Student: The target is a DUF4304 domain-containing protein from Exiguobacterium.

Target sequence: MRSIRFLYIFELNDVKENLMLSQQRKDMITILKREVVPYLRSQQFQGSFPHFRRLQSDQIDLITFQFNRHGGSFIIELAQASAAGFQTYWGEQITPQKMTAHDVDVDARRRLGSHSSYEDGIWFSYESAQSEQDYIRVAQQVIASFEQDVSHGAKK

Starting nanobody sequence: EVQLVESGGGLVQPGGSLTLSCAASGSSFRADDMAWYRQAPGKKRELVAEIDYFGNTWYMDSVKGRFTISRDNAKNSVYLQMNSLRAEDTAVYYCAALKGYDYDADETHWGQGTLVTVSS

Predicted complex (target, then binder):
């Protein structure tokens, strides 16, 4: 027969673990907003986390941060669409000011760190992060990856 | 409008196997993460397995090693191979297309469900 004390301690540890997973994501987002968003602004991207847009001559460059639902990592979706707006694959008309990379068909978008829509990209991991510097290191990896990217860097 | 249609449910003995299928009607779900949920009578609907466009998967602990999720992007279909079935796997199984990550875009599209009964 399990003691009431043992069962109570086990339940508290489960709640603490869930709180830490949520807190880790919040900490990562805080650092991304502080360290990466200013870089995106310097590259003429507008919008707010997790969706950013940069208007070029007749196209819009799109960036969307996508977090793993199970915690510990995220990817960055990149897309380009017409500056006139977009009709989603399910038929909804979306204005340029509200468009996100998720509105674009998978064949017309890719993940940061890949060269095509048929390749997976970089999964930026913060699962092992224990300090603010660990989260900053992930943000630095994101910036470095953008700087190497042909379509969503300083091109155009 | 996009619809999800599940099939493959039925009655099976403990230790048996079933394959569930889910097909998108009239459109592509290649951009969405696809998932199987289940709901037993009187219980909350729970996530069973998830797969993204590139084949990355996640499983709940109680089904790891017994269930395999897969997808065929050309057919807009997702599958759940269920092996070594147990009585506690009895539930209505729902296919879902998952949109929006953690930013108030908590949009889930559901199928109508297919009943799996594991009983001798």
């Amino acid at each position: 027969m399990r003691s009431i004390r043992f069962l109570y301690i086990f339940e508290l540890n489960d709640v603490k673990e869930n709180l830490m997973l949520s807190q880790q994501r919040k900490d990562m987002i805080t650092i991304l907003k502080r360290e990466v968003v200013p870089y995106l602004r310097s590259q003429q991207f507008q919008g707010s986390f997790p969706h950013f847009r940069r208007l070029q001559s007749d196209q819009i460059d799109l960036i969307t941060f996508q977090f793993n639902r199970h915690g510990g990592s995220f990817i960055i979706e990149l897309a380009q669409a017409s500056a006139a707006g977009f009709q989603t694959y399910w038929g909804e008309q979306i204005t340029p000011q509200k468009m996100t990379a998720h509105d674009v068909d998978v064949d017309a978008r890719r993940r940061l760190g890949s060269h095509s829509s048929y390749e997976d990209g970089i999964w930026f991991s913060y699962e092992s992060a224990q300090s603010e510097q660990d989260y900053i290191r992930v943000a630095q990896q994101v910036i470095a990856s953008f700087e190497q990217d042909v379509s969503h860097g300083a091109k155009k | 409008e996009v619809q999800l249609v599940e099939s493959g449910g039925g009655l099976v003995q403990p230790g048996g196997s079933l394959t569930l299928s889910c097909a998108a009607s009239g459109s592509s779900f290649r951009a969405d993460d696809m998932a199987w949920y289940r709901q037993a009578p009187g219980k909350k609907r729970e996530l069973v397995a998830e797969i993204d466009y590139f084949g990355n998967t996640w499983y709940m602990d109680s089904v790891k090693g017994r269930f395999t999720i897969s997808r065929d992007n050309a057919k807009n279909s997702v599958y759940l191979q269920m092996n070594s079935l147990r009585a506690e796997d009895t539930a209505v199984y729902y296919c879902a297309a998952l949109k929006g990550y953690d930013y108030d875009a908590d949009e889930t599209h559901w199928g109508q469900g297919t009943l799996v009964t594991v009983s001798s």

All structures and binding outcomes here are computed predictions, not experimental findings.

The first step is Phe54His in the binder's CDR2, numbering sequentially along each chain. Phe54 rests against target Arg111, Tyr118, Glu119 and Asp120. Would histidine strengthen binding?

Tutor: No, binding is predicted to weaken instead, and the variant has no reliable pose. Histidine is smaller and more polar, so it probably covers this loop surface less well.

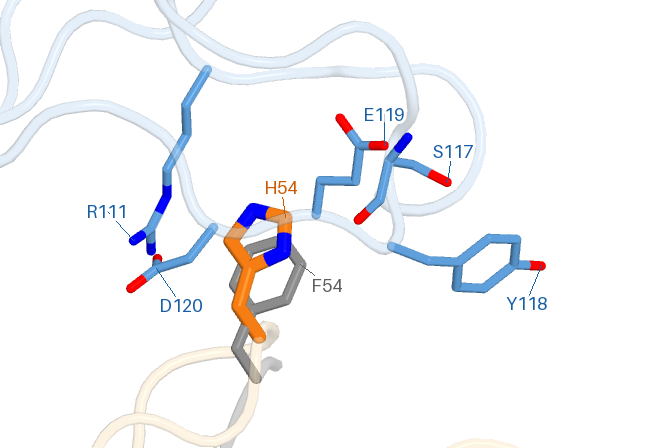
Binder Phe54His, with the old side chain in gray, the new one in orange, and target Arg111 and Ser117 to Asp120 in blue. Throughout, dashed lines are the polar contacts of just the one model drawn; some don't hold up in repeat predictions, and the text doesn't count them.

Student: In CDR1, binder Arg30 touches target Val106 and forms a salt bridge with Asp107. Is Arg30His worse at binding than the starting design?

Tutor: No, it is predicted to be about equivalent, and Arg30 stays. Histidine contacts target Asp105 and Val106 and hydrogen-bonds to Asp105. That may offset losing both the salt bridge and binder Leu98's contact with target Arg69.

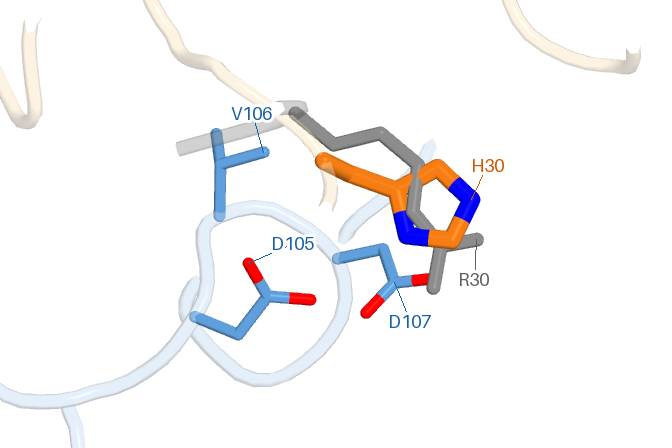
Binder Arg30His beside target Asp105, Val106 and Asp107.

Student: Phe54Glu replaces the binder ring lying against target Arg111 and Tyr118 to Asp120 with an acid. Is that better, worse or a tie?

Tutor: Worse, by prediction, with no dependable placement. Glutamate could in principle pair with the arginine, but it gives up aromatic packing and may be repelled by target Glu119 and Asp120.

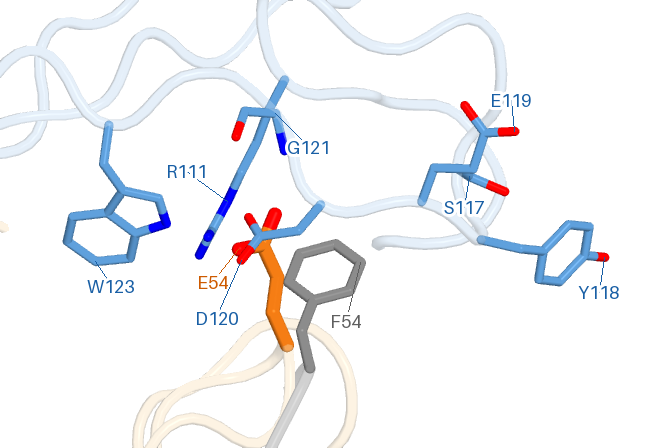
Binder Phe54Glu, laid onto the earlier pose, near target Arg111, Glu119 and Asp120.

Student: Binder Trp58 in CDR2 packs against and hydrogen-bonds to target His70, while Lys99 in CDR3 grazes target Tyr89 and Trp90. Would Trp58Tyr with Lys99Pro bind more strongly?

Tutor: No, the pair is expected to weaken binding, and its pose is uncertain. The smaller ring may cover His70 less well, or proline may distort CDR3, but the two effects cannot be separated.

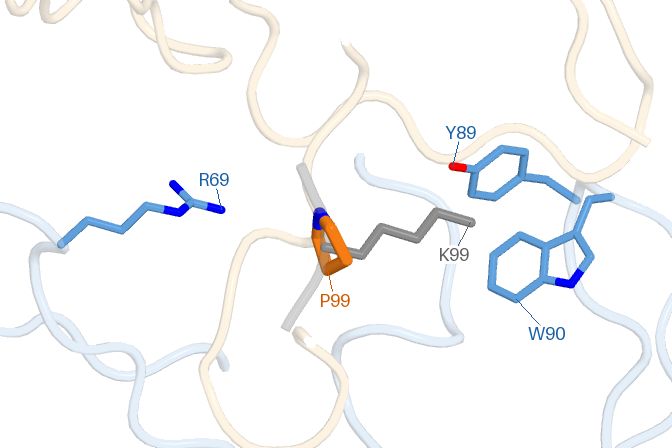
Binder Lys99Pro, laid onto the earlier pose, with target Arg69, Tyr89 and Trp90.

Student: Phe54Asp puts a shorter acid where the binder's ring meets target Arg111 and Tyr118 to Asp120. Is it worse than the starting design?

Tutor: Yes, it is predicted to be worse. No trustworthy pose emerges, but as with glutamate, lost ring packing and extra negative charge beside an acidic loop are plausible causes.

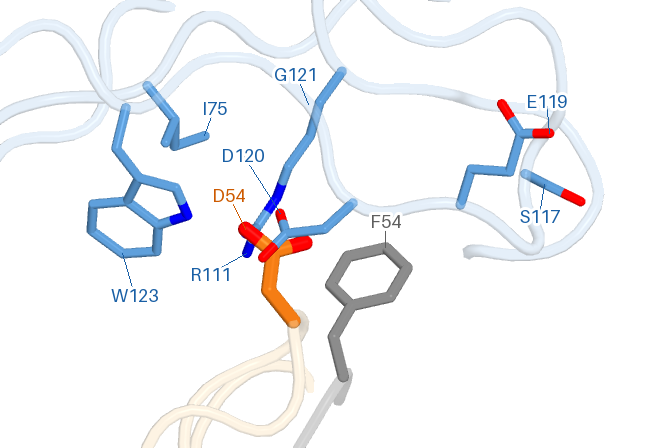
Binder Phe54Asp, laid onto the earlier pose, near target Arg111, Glu119, Asp120 and Trp123.

Student: Binder Asn56 in CDR2 hydrogen-bonds to target Asp120. How would you tag Asn56Phe: better, worse or tie?

Tutor: Worse, in the predictions, and the binder cannot be placed with confidence. A phenyl ring cannot donate that hydrogen bond, and its bulk may fit poorly.

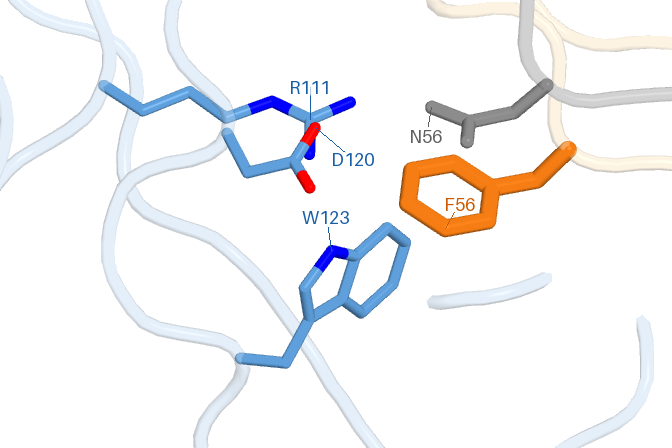
Binder Asn56Phe with target Arg111, Asp120 and Trp123.

Student: The next step combines Phe54Tyr and Gly100Tyr. Binder Phe54 lies against target Arg111 and Tyr118 to Asp120, while Gly100 in CDR3 has no consistent partner. Would binding get stronger?

Tutor: Yes, it is predicted to, and both substitutions are carried forward. Tyr54 keeps the ring's contacts and adds a hydrogen bond to the backbone of target Ser117. Tyr100 settles against target Gln66, Arg69 and His102, hydrogen-bonding to Arg69. The pose shifts: binder Asp104 gains a salt bridge with target Arg25, and binder Tyr101 leaves target Phe67 and Arg69. Added packing and hydrogen bonds probably help, though neither tyrosine can be credited alone.

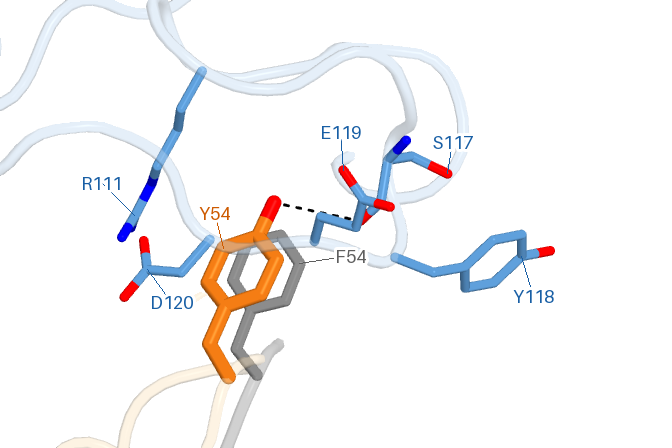
Binder Phe54Tyr with target Arg111 and Ser117 to Asp120.

Student: Binder Tyr53 in CDR2 touches target Val106, and Tyr101 in CDR3 now touches target Trp90. Is Tyr53Ser with Tyr101Phe worse than the best design so far?

Tutor: Yes, its predicted binding is far worse, with no reliable pose. Serine removes a ring from a hydrophobic contact, and phenylalanine removes a hydroxyl. Either loss, or both, could matter.

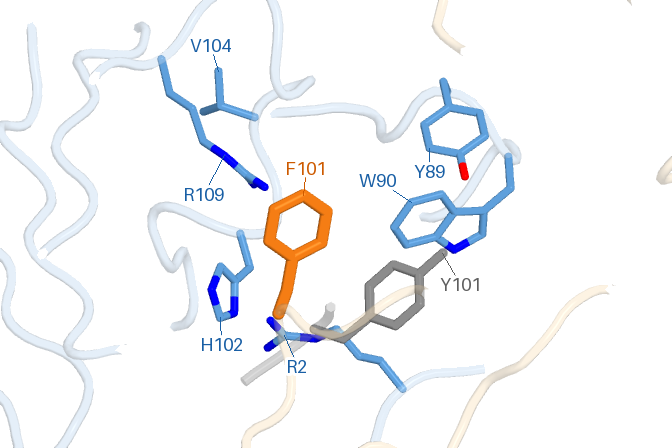
Binder Tyr101Phe, laid onto the earlier pose, near target Tyr89, Trp90 and His102.

Student: Asn56Ser keeps a polar side chain where the binder hydrogen-bonds to target Asp120. Better, worse or tie?

Tutor: Worse, by a large computed margin, and the pose is unresolved. Serine can donate a hydrogen bond, but it may be too short to make this one.

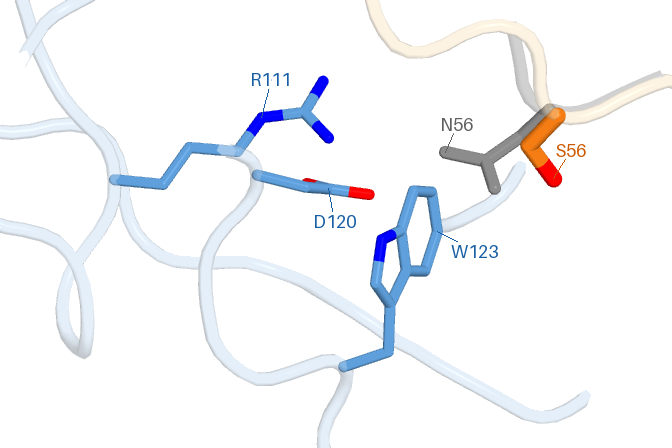
Binder Asn56Ser, laid onto the earlier pose, with target Arg111, Asp120 and Trp123.

Student: Binder Trp58 still leans on target His70. If the binder carried Trp58Thr, would it bind more strongly?

Tutor: No, modelled binding weakens greatly instead. There is no dependable structure to inspect, but a small, branched threonine probably cannot replace the broad surface that tryptophan offers the histidine.

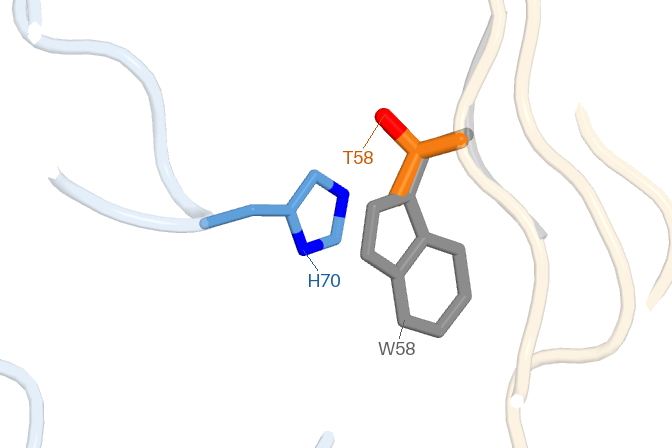
Binder Trp58Thr, laid onto the earlier pose, beside target His70.

Student: Binder Leu98 in CDR3 now only brushes target Arg69. Is Leu98Ile worse than the best design so far?

Tutor: No, it is predicted to be better, and it is kept. Isoleucine makes similarly faint contact, and the salt bridge from binder Asp104 to target Arg25 disappears, so the contacts do not explain the gain. Branching nearer the backbone might favor a useful loop shape.

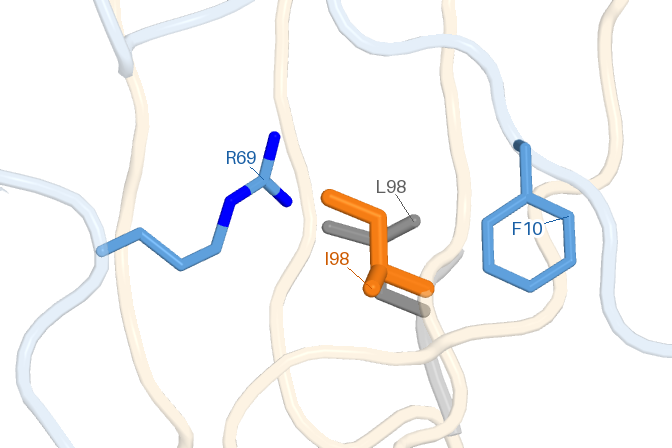
Binder Leu98Ile with target Phe10 and Arg69.

Student: Binder Tyr53 now lies against target Val106 and Asp107, while His109 in CDR3 has no stable contact. Is Tyr53Ile with His109Gln better, worse or a tie?

Tutor: Far worse, as computed, with no convincing pose. Both variants that remove Tyr53 fare badly, hinting that its ring matters, but each includes a second substitution that could be responsible.

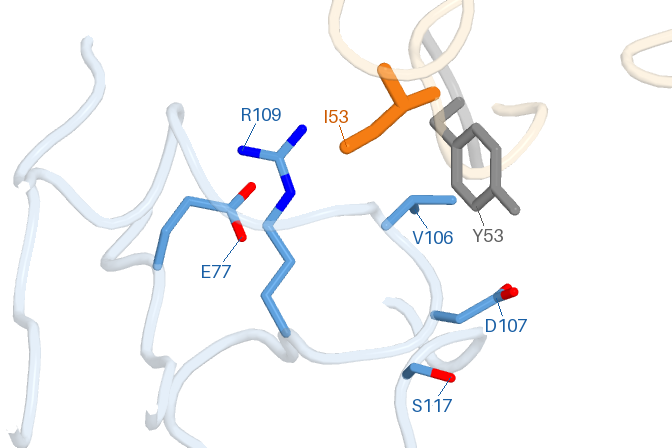
Binder Tyr53Ile near target Val106, Asp107 and Arg109.

Student: Asn56Met swaps the binder amide that bonds to target Asp120 for a longer, flexible side chain. Would binding strengthen?

Tutor: No, it is expected to weaken sharply, and the placement is uncertain. Methionine has reach but no side-chain donor. Together with phenylalanine and serine, this suggests the position needs both a hydrogen-bond donor and suitable length.

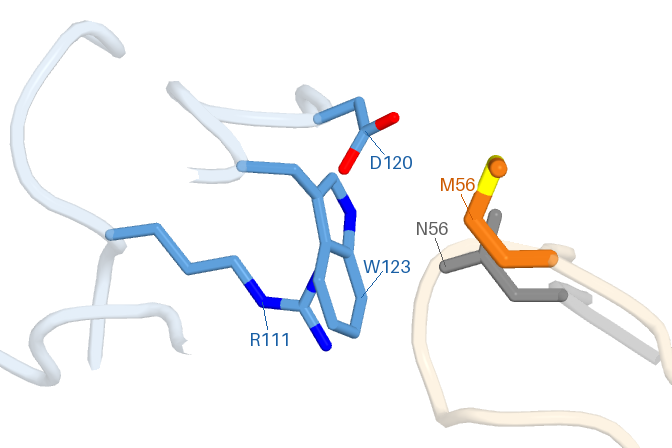
Binder Asn56Met with target Arg111, Asp120 and Trp123.

Student: Binder Asp106 in CDR3 makes no lasting contact with the target. Is Asp106Tyr worse than the best design so far?

Tutor: No, predicted binding is better, so it is carried forward. Tyr106 lies against target Arg69 and hydrogen-bonds to it. Hydrogen bonds also appear between the backbone of binder Tyr103 and target Gln66, and between binder His109 and target Tyr89. Tyrosine likely suits arginine by offering both a flat face and a hydroxyl.

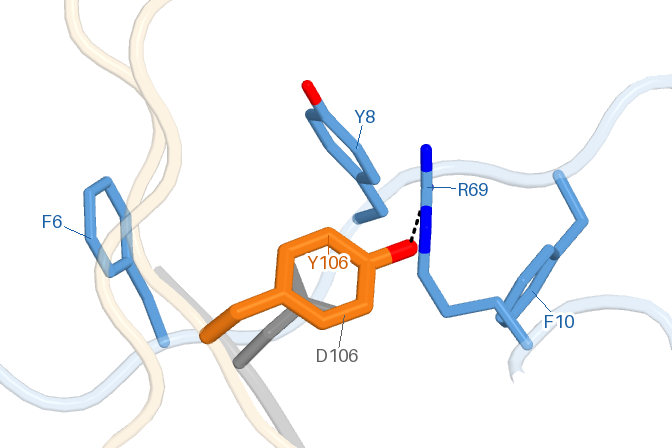
Binder Asp106Tyr with target Phe6, Tyr8, Phe10 and Arg69.

Student: Binder Thr108 in CDR3 just skims target Tyr8. Which tag fits Thr108Val: better, worse or tie?

Tutor: A predicted tie, so threonine stays. Valine finds no regular partner. Binder His109 loses its bond to target Tyr89, while binder Lys99 no longer sits near the like-charged target Arg109. These changes may cancel out or simply matter little.

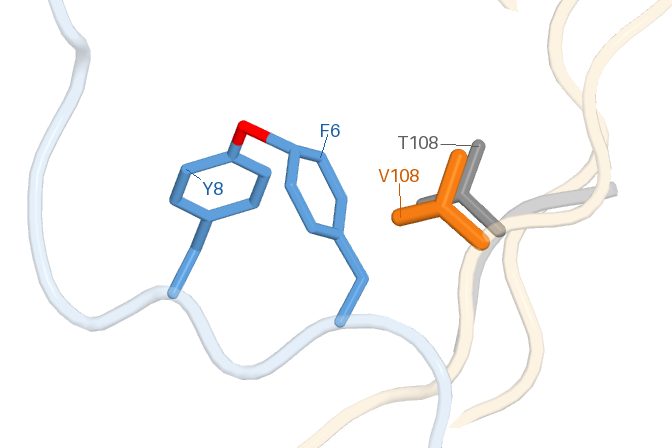
Binder Thr108Val beside target Phe6 and Tyr8.

Student: Binder Glu50 in CDR2 forms a salt bridge with target Arg69 and a hydrogen bond with His70. Would Glu50Asp make binding stronger?

Tutor: Yes, modelled binding strengthens, making this the best design so far. Asp50 keeps both interactions and also packs against His70. Target Arg69 gains a salt bridge from binder Asp33. Two hydrogen bonds that had lapsed return, from binder Tyr100 to target Arg69 and from binder Tyr54 to the backbone of target Ser117. Binder Lys99 and His109 lose the same contacts as in the previous step. The shorter acid may let the surfaces fit more closely.

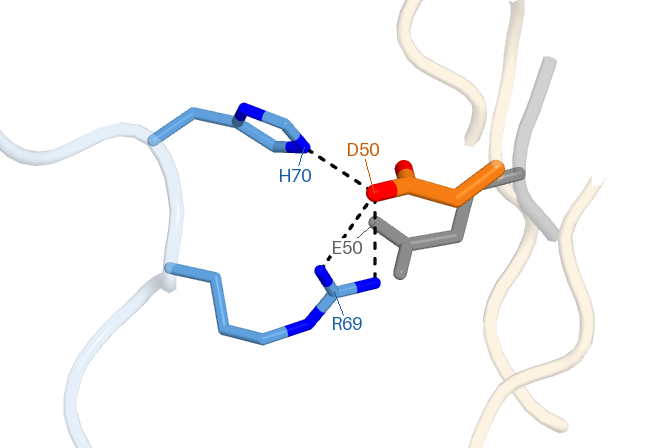
Binder Glu50Asp with target Arg69 and His70.

Student: Binder Asp50 engages target Arg69 and His70, and binder Tyr100 contacts target Gln66, Arg69 and His102. Is Asp50Ser with Tyr100His worse than the best design so far?

Tutor: Yes, it is predicted to be much worse. Ser50 hardly reaches target His70, and His100 keeps target Gln66 and His102, hydrogen-bonding to Gln66, but neither holds Arg69. The pose shifts, and although binder Tyr37 bonds to that arginine, the binder loses its Asp33 salt bridge and Tyr54 hydrogen bond. Dismantling the network around Arg69 is the likely cost, with neither substitution isolated.

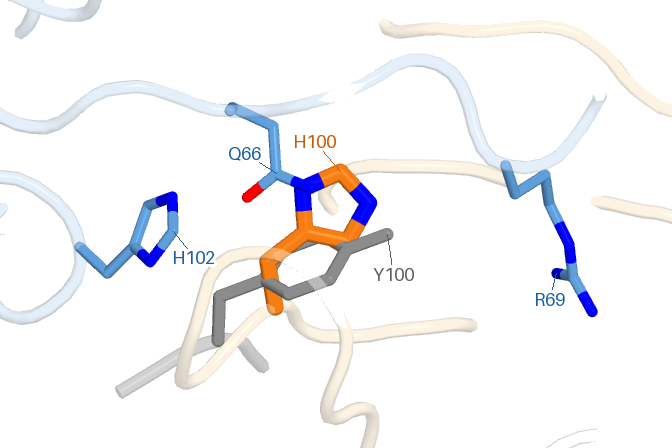
Binder Tyr100His with target Gln66, Arg69 and His102.

Student: Asp50Glu lengthens the binder acid at target Arg69 and His70, while Asn56Ser shortens the partner of target Asp120. Together, are they better, worse or a tie?

Tutor: Far worse, according to the predictions. Glu50 keeps the salt bridge and hydrogen bond but loses the packing with His70, and Ser56 only grazes target Asp120 and Trp123. Target Arg69 gains a bond from binder Tyr37 but loses those from Asp33 and Tyr100, and binder Lys99 again approaches target Arg109. Both substitutions probably contribute, since each residue is the poorer choice in an earlier single comparison.

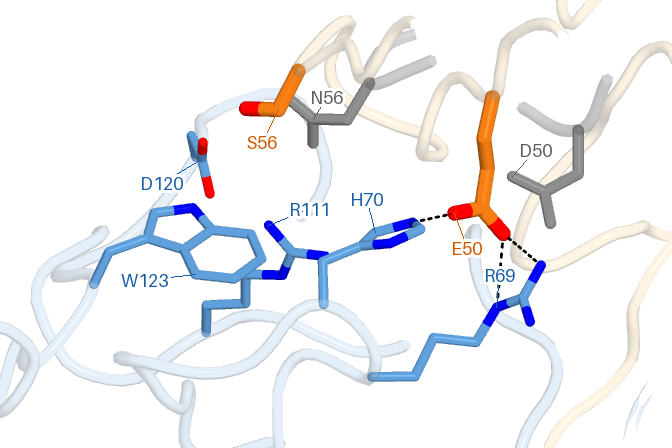
Binder Asp50Glu and Asn56Ser with target Arg69, His70, Arg111, Asp120 and Trp123.

Student: Which design is best overall?

Tutor: The one carrying Glu50Asp, Phe54Tyr, Leu98Ile, Gly100Tyr and Asp106Tyr. It is predicted to bind far better than the start, and its interface is modelled with confidence.

Its sequence: EVQLVESGGGLVQPGGSLTLSCAASGSSFRADDMAWYRQAPGKKRELVADIDYYGNTWYMDSVKGRFTISRDNAKNSVYLQMNSLRAEDTAVYYCAAIKYYDYDAYETHWGQGTLVTVSS

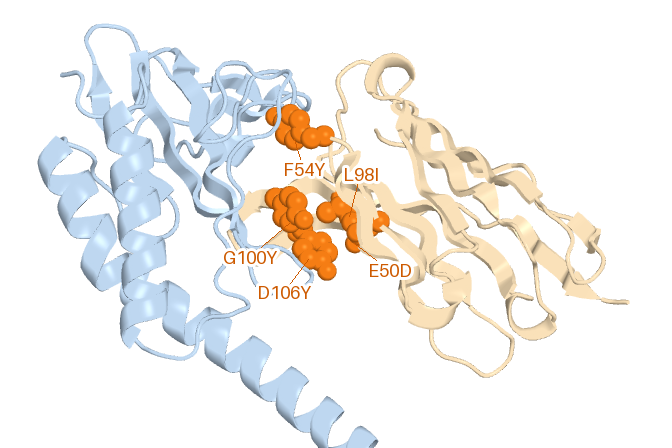
The whole final complex, with the target in pale blue, the binder in pale orange and the side chains that differ from the start as orange spheres.

Student: What does this target want from a binder?

Tutor: The predictions favor surrounding target Arg69 with acids and tyrosines, here binder Asp33, Asp50, Tyr100 and Tyr106. At binder position 50, they prefer aspartate to glutamate, with the large ring of Trp58 also covering target His70.

At the target loop from Ser117 to Asp120, they favor phenylalanine or tyrosine at binder position 54 and asparagine at 56. Isoleucine is preferred to leucine at 98, for unclear reasons.

Around these sites, binder Tyr53 covers target Val106 and Asp107, and binder Tyr103 meets target Ile29, Pro50 and Phe67. Binder Arg30, Asp32 and Asp52 pair with target Asp107, Arg109 and Arg111, respectively. Of these five binder positions, only 30 is varied alone, and it tolerates histidine.

The predictions disfavor acids or histidine at binder position 54, nonpolar residues or a short serine at 56, and threonine at 58. Paired substitutions also suggest, less firmly, that a binder should avoid giving up the Tyr53 ring or stripping target Arg69 of its acidic and aromatic partners.